Mutating a minibinder against a PadR transcription regulator

The target was a transcription regulator PadR N-terminal domain-containing protein from Actinomycetes.

Target sequence: MSSTRVLLLGVLLDGPLHGYEVRRRLELMGTQHWANVAYGSIYHGLGKMADEGLLERMEEGKGGKTLYAITDVGRAEFGRHLLSHWWEIKPIVDPFQVAITFMDRLSAGELASAMEARAAQLQFSIGMTERAIGGKQAYGAPRHIDECLRLNILQLKAQLAWVGEAAEKVRNGDLP

Starting binder: SNGLTEEEMEEYEDIIDIVMQKKYEIQKDKEAPPENKADYEKINEFIDEIFKKDPSLKEEVKELKKNLKELKELVEKYQ

All structures and changes in binding described here came from computer prediction, and none was measured.

The first trial made p.Tyr24Phe in the starting binder, which served as the template, and computed binding went down. Tyr24, on the first helix, had lain against the target's His44, Gly47, Lys48 and Asp51, hydrogen bonding to Asp51 and the backbone of Gly47 and Lys48. The mutant could not be placed reliably. Phenylalanine lacks only the hydroxyl, so that group probably helped anchor the ring.

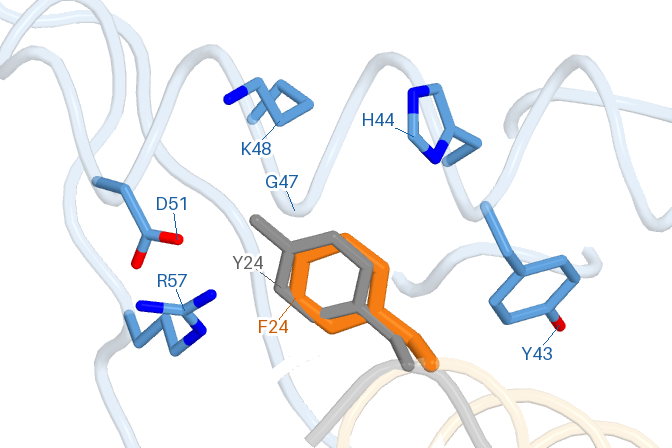
The p.Tyr24Phe site near target His44, Gly47, Lys48 and Asp51, with the old side chain gray, the new one orange and target residues blue. Dashes in these pictures mark polar contacts in a single prediction; the text follows the consensus of the predictions, so the two can differ.

With p.Asp29Asn, the modelled interaction got stronger, and this became the template. Neither residue kept a steady hold on the target. Elsewhere, binder Gln21 gained a hydrogen bond to target Tyr68, while binder Asp17 and Tyr24 lost packing against target Tyr43 and Asp51, respectively. Removing the charge may have acted indirectly, but the contacts offered no clear explanation.

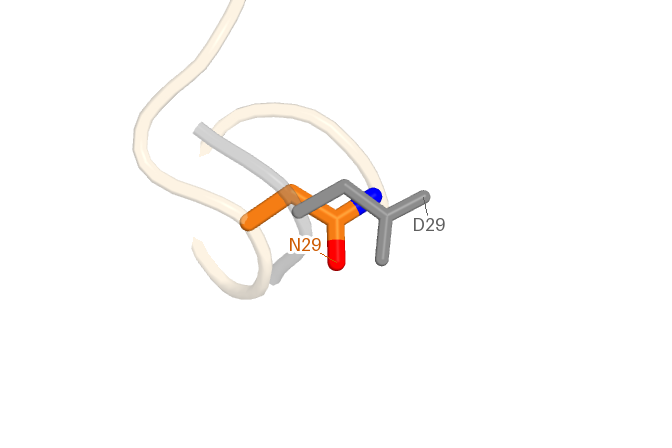
The p.Asp29Asn site, with no target residue close enough to draw.

The pair p.Glu13Met and p.Gln21Leu was predicted to be severely damaging. In the first helix, Glu13 had rested on target Tyr20, and Gln21 had leaned on target Tyr43 while hydrogen bonding to Tyr68. No convincing pose emerged. Leucine cannot make that bond, a plausible cost, though methionine could also have contributed.

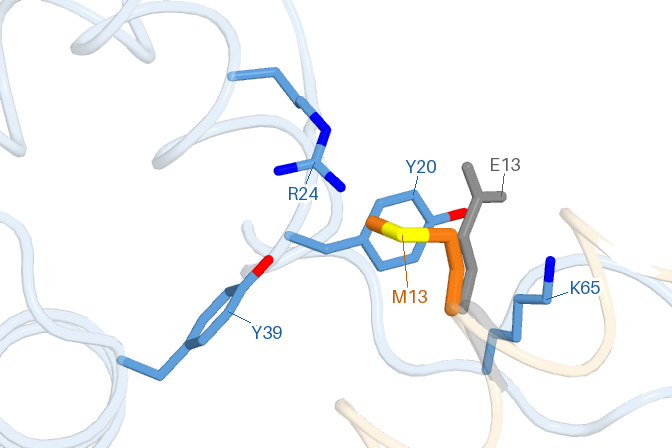
The p.Glu13Met variant overlaid on the template's pose, near target Tyr20, Arg24, Tyr39 and Lys65.

Next came p.Tyr24Gln, p.Lys28His and p.Glu60Asp, which left the binder far less likely to bind, by the model. Its position on the target became uncertain. Besides the Tyr24 ring, the mutations removed Lys28, which had formed a salt bridge with target Asp51, and shortened Glu60, which had reached from the third helix to target Arg24 and Tyr39. Any of these could have mattered.

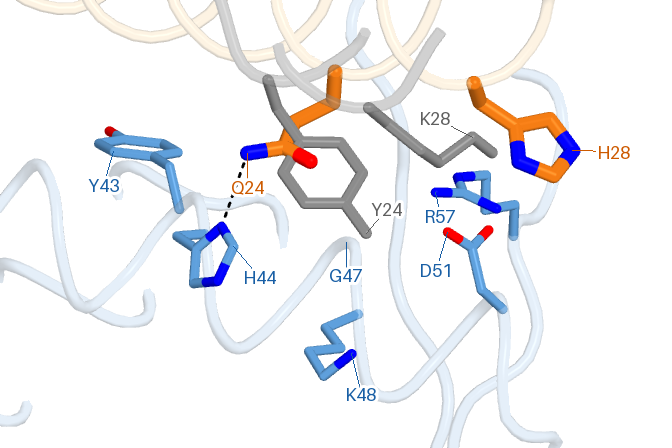
The p.Tyr24Gln and p.Lys28His sites near target His44, Gly47, Lys48, Asp51 and Arg57.

Computed binding fell sharply with p.Met20Phe, p.Glu60Leu and p.Glu63Leu, and no dependable complex was found. Binder Met20 had packed against target Tyr39 and Tyr43, where a rigid ring might fit less easily. Binder Glu60 and Glu63 had hydrogen bonded to target Tyr39 and paired with Arg24 and Arg23, respectively. Leucines could offer packing, but none of that polar chemistry.

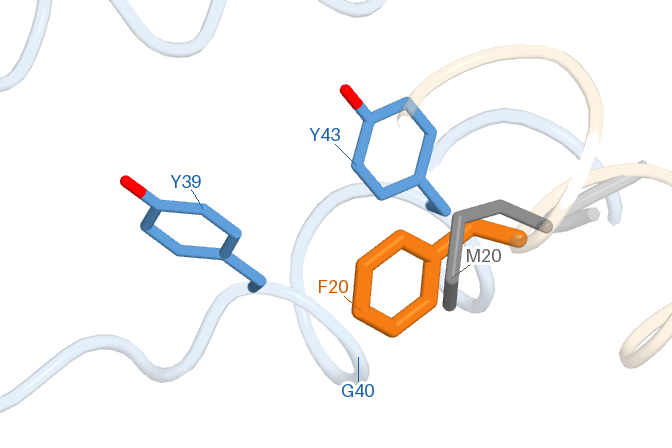
The p.Met20Phe site near target Tyr39, Gly40 and Tyr43.

Combining p.Glu13His with p.Gln21Glu was predicted to be advantageous, and both were carried forward. His13 sat on target Tyr20 as the glutamate had. Glu21 stayed against target Tyr43 but exchanged the hydrogen bond to Tyr68 for bonds to Thr66, including its backbone. Binder Asp17 gained a bond to the backbone of target Tyr20, while binder Glu60 lost its salt bridge to target Arg24. The added hydrogen bonding may have helped, though neither mutation was tested alone.

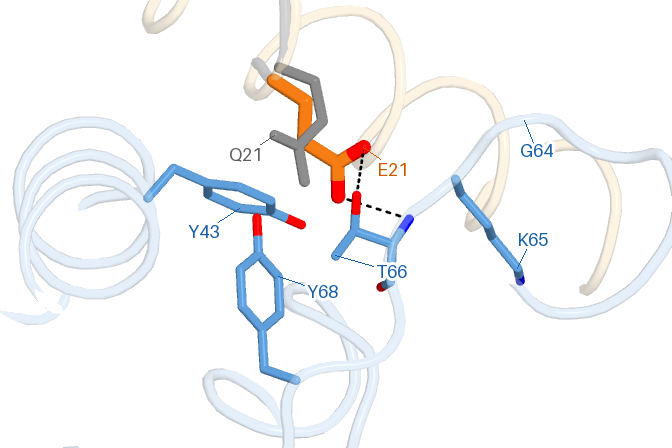
The p.Gln21Glu site near target Tyr43, Lys65, Thr66 and Tyr68.

The following trial introduced p.Tyr12Phe, p.Tyr40Phe and p.Lys62Glu, and the modelled interaction got weaker. These positions, one in each helix, had no steady target contact before or after. Yet binder Glu21 lost its packing on target Tyr43, and binder Glu60 let go of target Tyr39. A shift within the helical bundle could have been responsible.

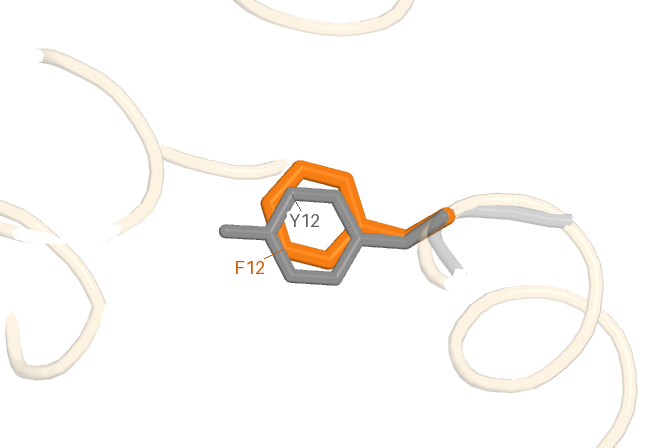
The p.Tyr12Phe site, with no target residue within drawing range.

With p.Thr5Ser, p.Tyr12Phe and p.Ile18Ser, computed binding went up, giving a new template. Position 5, in a loop, and position 12 stayed clear of the target, and serine gave up the faint contact that Ile18 had made with target Gly63. Binder Glu21 also lost a hydrogen bond to target Thr66. These contacts did not explain the gain, but Phe12 was evidently acceptable in this company.

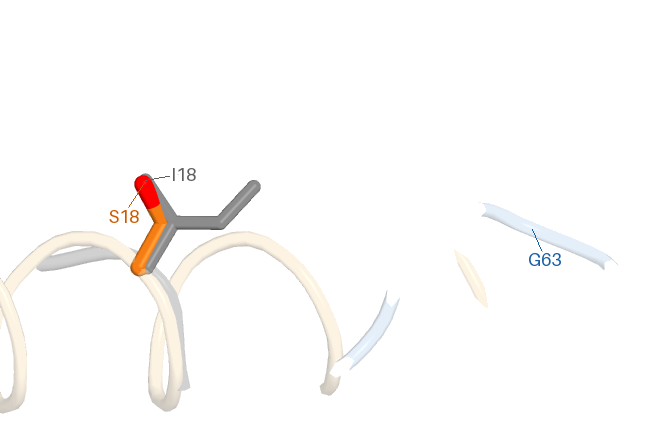
The p.Ile18Ser site beside target Gly63.

The set p.Glu21Asp, p.Glu63Asp and p.Leu64Ile made the binder much less likely to bind, by the model, and it had no reliable pose. In the template, Glu21 now lay on target Tyr43 and bonded to Tyr68, while Glu63 joined target Arg23 and the Tyr39 backbone. Binder Leu64 only grazed that tyrosine. Aspartate keeps the charge but is a carbon shorter, suggesting that reach mattered at one or both acidic positions.

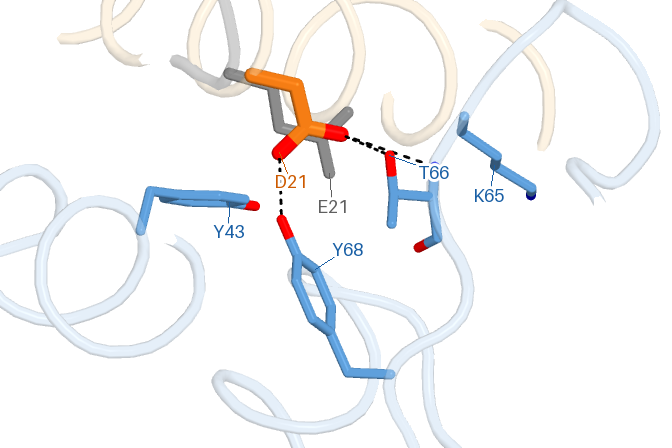
The p.Glu21Asp site near target Tyr43, Lys65, Thr66 and Tyr68.

After p.Glu25Asp and p.Glu63Tyr, the modelled interaction was much weaker. Binder Glu25 had formed a salt bridge with target Arg57, which the shorter aspartate scarcely reached. Tyr63 still packed on target Tyr39 and found the backbone of Gly40, but the Arg23 salt bridge was gone. Binder Met20, Glu21 and Tyr24 also lost contacts. The new ring apparently could not make up for the lost charge pairs and loosened packing.

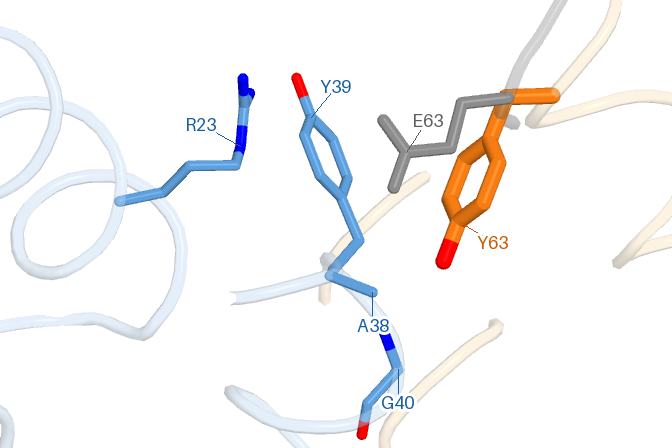
The p.Glu63Tyr site near target Arg23, Ala38, Tyr39 and Gly40.

Together, p.Glu21Ala, p.Glu63Asp and p.Leu64Glu were predicted to be highly damaging, leaving the docking unresolved. Alanine could not replace the bond from binder Glu21 to target Tyr68, and Asp63 again had less reach toward target Arg23. Position 64, at the edge of target Tyr39, also traded a hydrophobic side chain for a charge, possibly unsettling the binder itself.

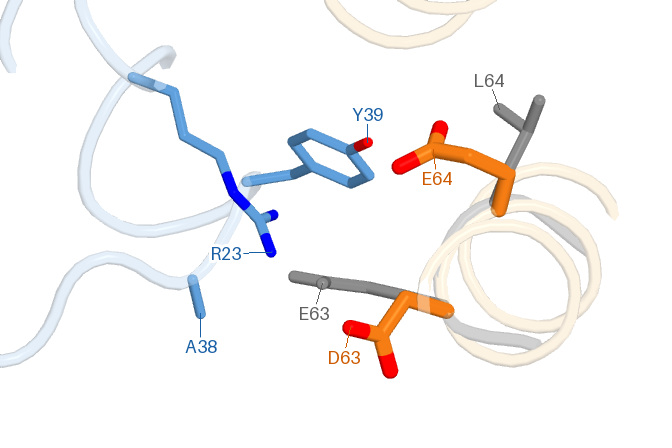
The p.Glu63Asp and p.Leu64Glu variant overlaid on the template's pose, near target Arg23, Ala38 and Tyr39.

The single mutation p.Asp14Gly was predicted to be tolerated, with computed binding about level, and the template was kept. Asp14 had packed and formed a salt bridge with Lys65 in a target loop, which glycine hardly touched. That pair seemed to contribute little, as is common for salt bridges exposed to water.

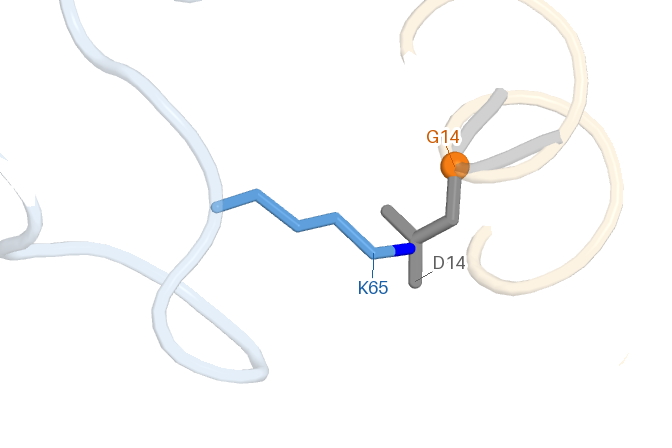
The p.Asp14Gly site beside target Lys65.

Computed binding dropped steeply with p.His13Ile, p.Tyr24Asn and p.Lys28Arg, and no trustworthy pose remained. Binder His13 had rested on target Tyr20, and binder Lys28 had paired with target Asp51, which arginine could in principle still do. Asparagine is too small to cover the target helix as Tyr24 had, making it a likely but unproven culprit.

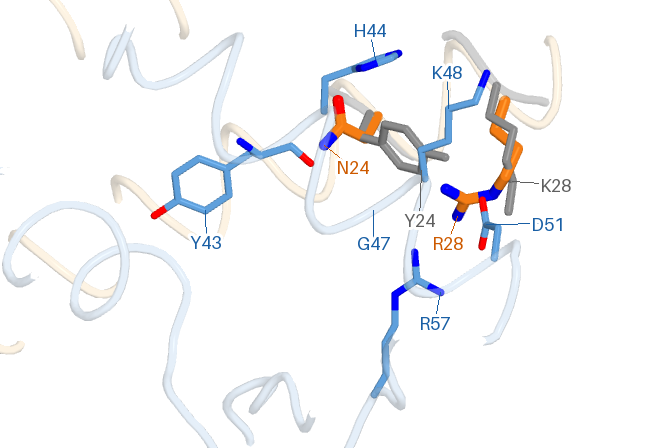
The p.Tyr24Asn and p.Lys28Arg variant overlaid on the template's pose, near target His44, Gly47, Lys48 and Asp51.

On its own, p.Ile16Leu made the binder less likely to bind, by the model. Ile16 had packed against target Tyr39 and Tyr43, whereas leucine contacted Tyr39 and Arg23. Binder Glu63 lost its bonds to Arg23 and the Tyr39 backbone, and binder Glu21 came off Tyr43. Since the two side chains are isomers, the position of the branch appeared to matter, perhaps also for the neighboring polar contacts.

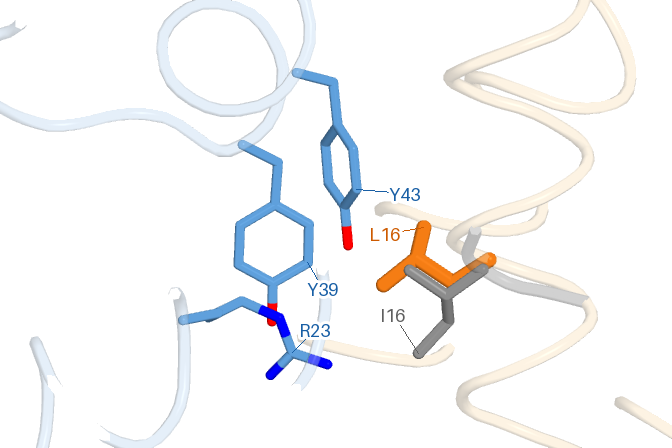
The p.Ile16Leu site near target Arg23, Tyr39 and Tyr43.

For p.Glu10Asn with p.Asn67Leu, the modelled interaction weakened. Position 10 lost a marginal contact with target Lys65, while Leu67, on the third helix, packed against target Tyr39, which asparagine had only brushed. However, target Arg23 switched its salt bridge from binder Glu63 to Asp17, binder Ile16 left target Tyr43, and binder Tyr24 lost its bond to the target's Gly47 backbone. The extra packing may have come at the expense of the established fit.

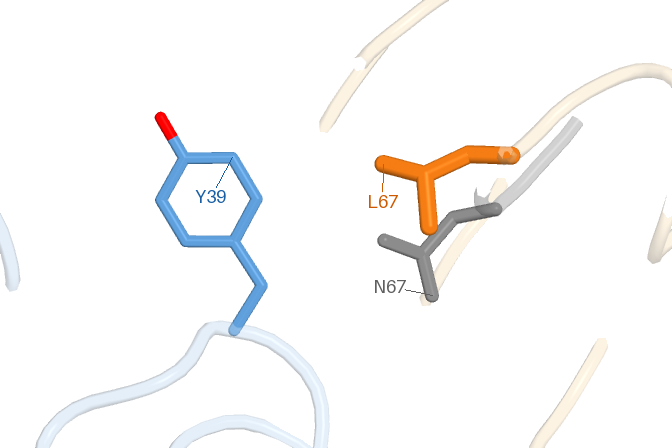
The p.Asn67Leu site beside target Tyr39.

The mutations p.Glu21Tyr and p.Lys28Glu sent computed binding far down, and the binder could not be positioned with confidence. A bulky ring replaced the glutamate that had reached target Tyr43 and Tyr68. At position 28, an acid replaced the partner of target Asp51, so attraction could have turned into repulsion.

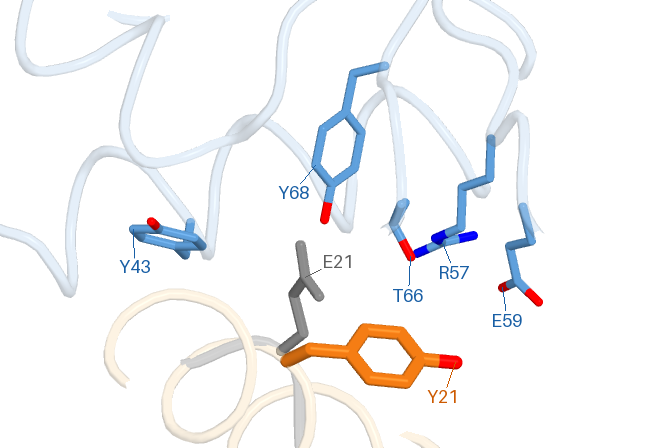
The p.Glu21Tyr variant overlaid on the template's pose, near target Tyr43, Arg57, Thr66 and Tyr68.

The pair p.Ile16His and p.Asp17Leu was predicted to be very damaging, again without a credible pose. Histidine put a polar ring where Ile16 had met target Tyr39 and Tyr43. Leucine could not make the hydrogen bonds from Asp17 to target Tyr43 and the Tyr20 backbone. The pattern of hydrophobic and polar groups was thus reversed, which probably suited the surface poorly.

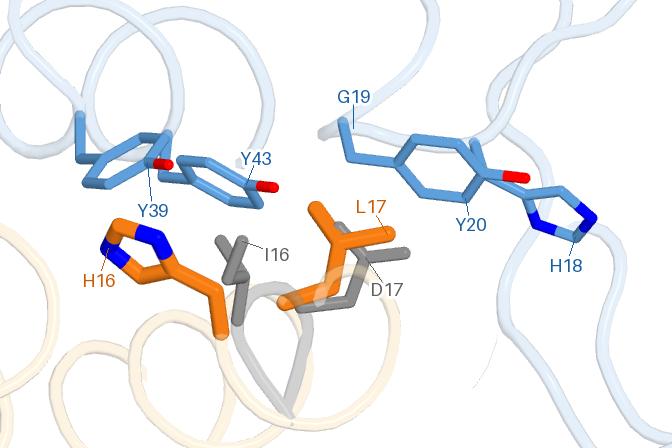
The p.Ile16His and p.Asp17Leu variant overlaid on the template's pose, near target Tyr20, Tyr39 and Tyr43.

The best design carried p.Thr5Ser, p.Tyr12Phe, p.Glu13His, p.Ile18Ser, p.Gln21Glu and p.Asp29Asn. By the model, it was far more likely to bind than the starting binder, and its interface was predicted with confidence.

Final binder: SNGLSEEEMEEFHDIIDSVMEKKYEIQKNKEAPPENKADYEKINEFIDEIFKKDPSLKEEVKELKKNLKELKELVEKYQ

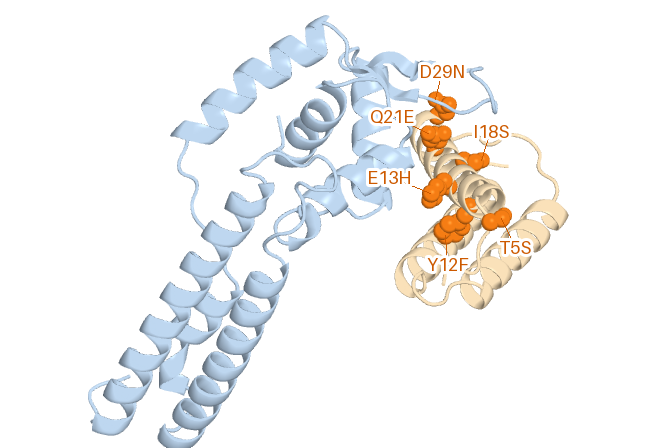
The final complex, with the target pale blue, the binder pale orange and side chains that differ from the start as orange spheres.

The predictions favored a binder whose first helix carried most of the interface. The clearest preferences, from single mutations, were for tyrosine over phenylalanine at 24, bonding to target Asp51 and the nearby backbone, and isoleucine over leucine at 16, against target Tyr39 and Tyr43. Less directly, they favored flexible, hydrophobic Met20 on those same tyrosines, Asp17 bonding to target Tyr43 and the Tyr20 backbone, and His13 with a long, polar Glu21, facing target Tyr20 and Tyr68, respectively.

Around that center, the model favored binder Lys28 opposite target Asp51, Glu25 opposite Arg57, Glu63 spanning Arg23 and Tyr39, and Glu60 on Tyr39, although these were only mutated in combinations. Binder Asp14 appeared dispensable, and some gains came from positions with little or no target contact. The predictions argued against removing the Tyr24 hydroxyl, shortening the interface glutamates, reversing the charge at 28, or replacing hydrogen-bonding side chains with hydrophobic ones.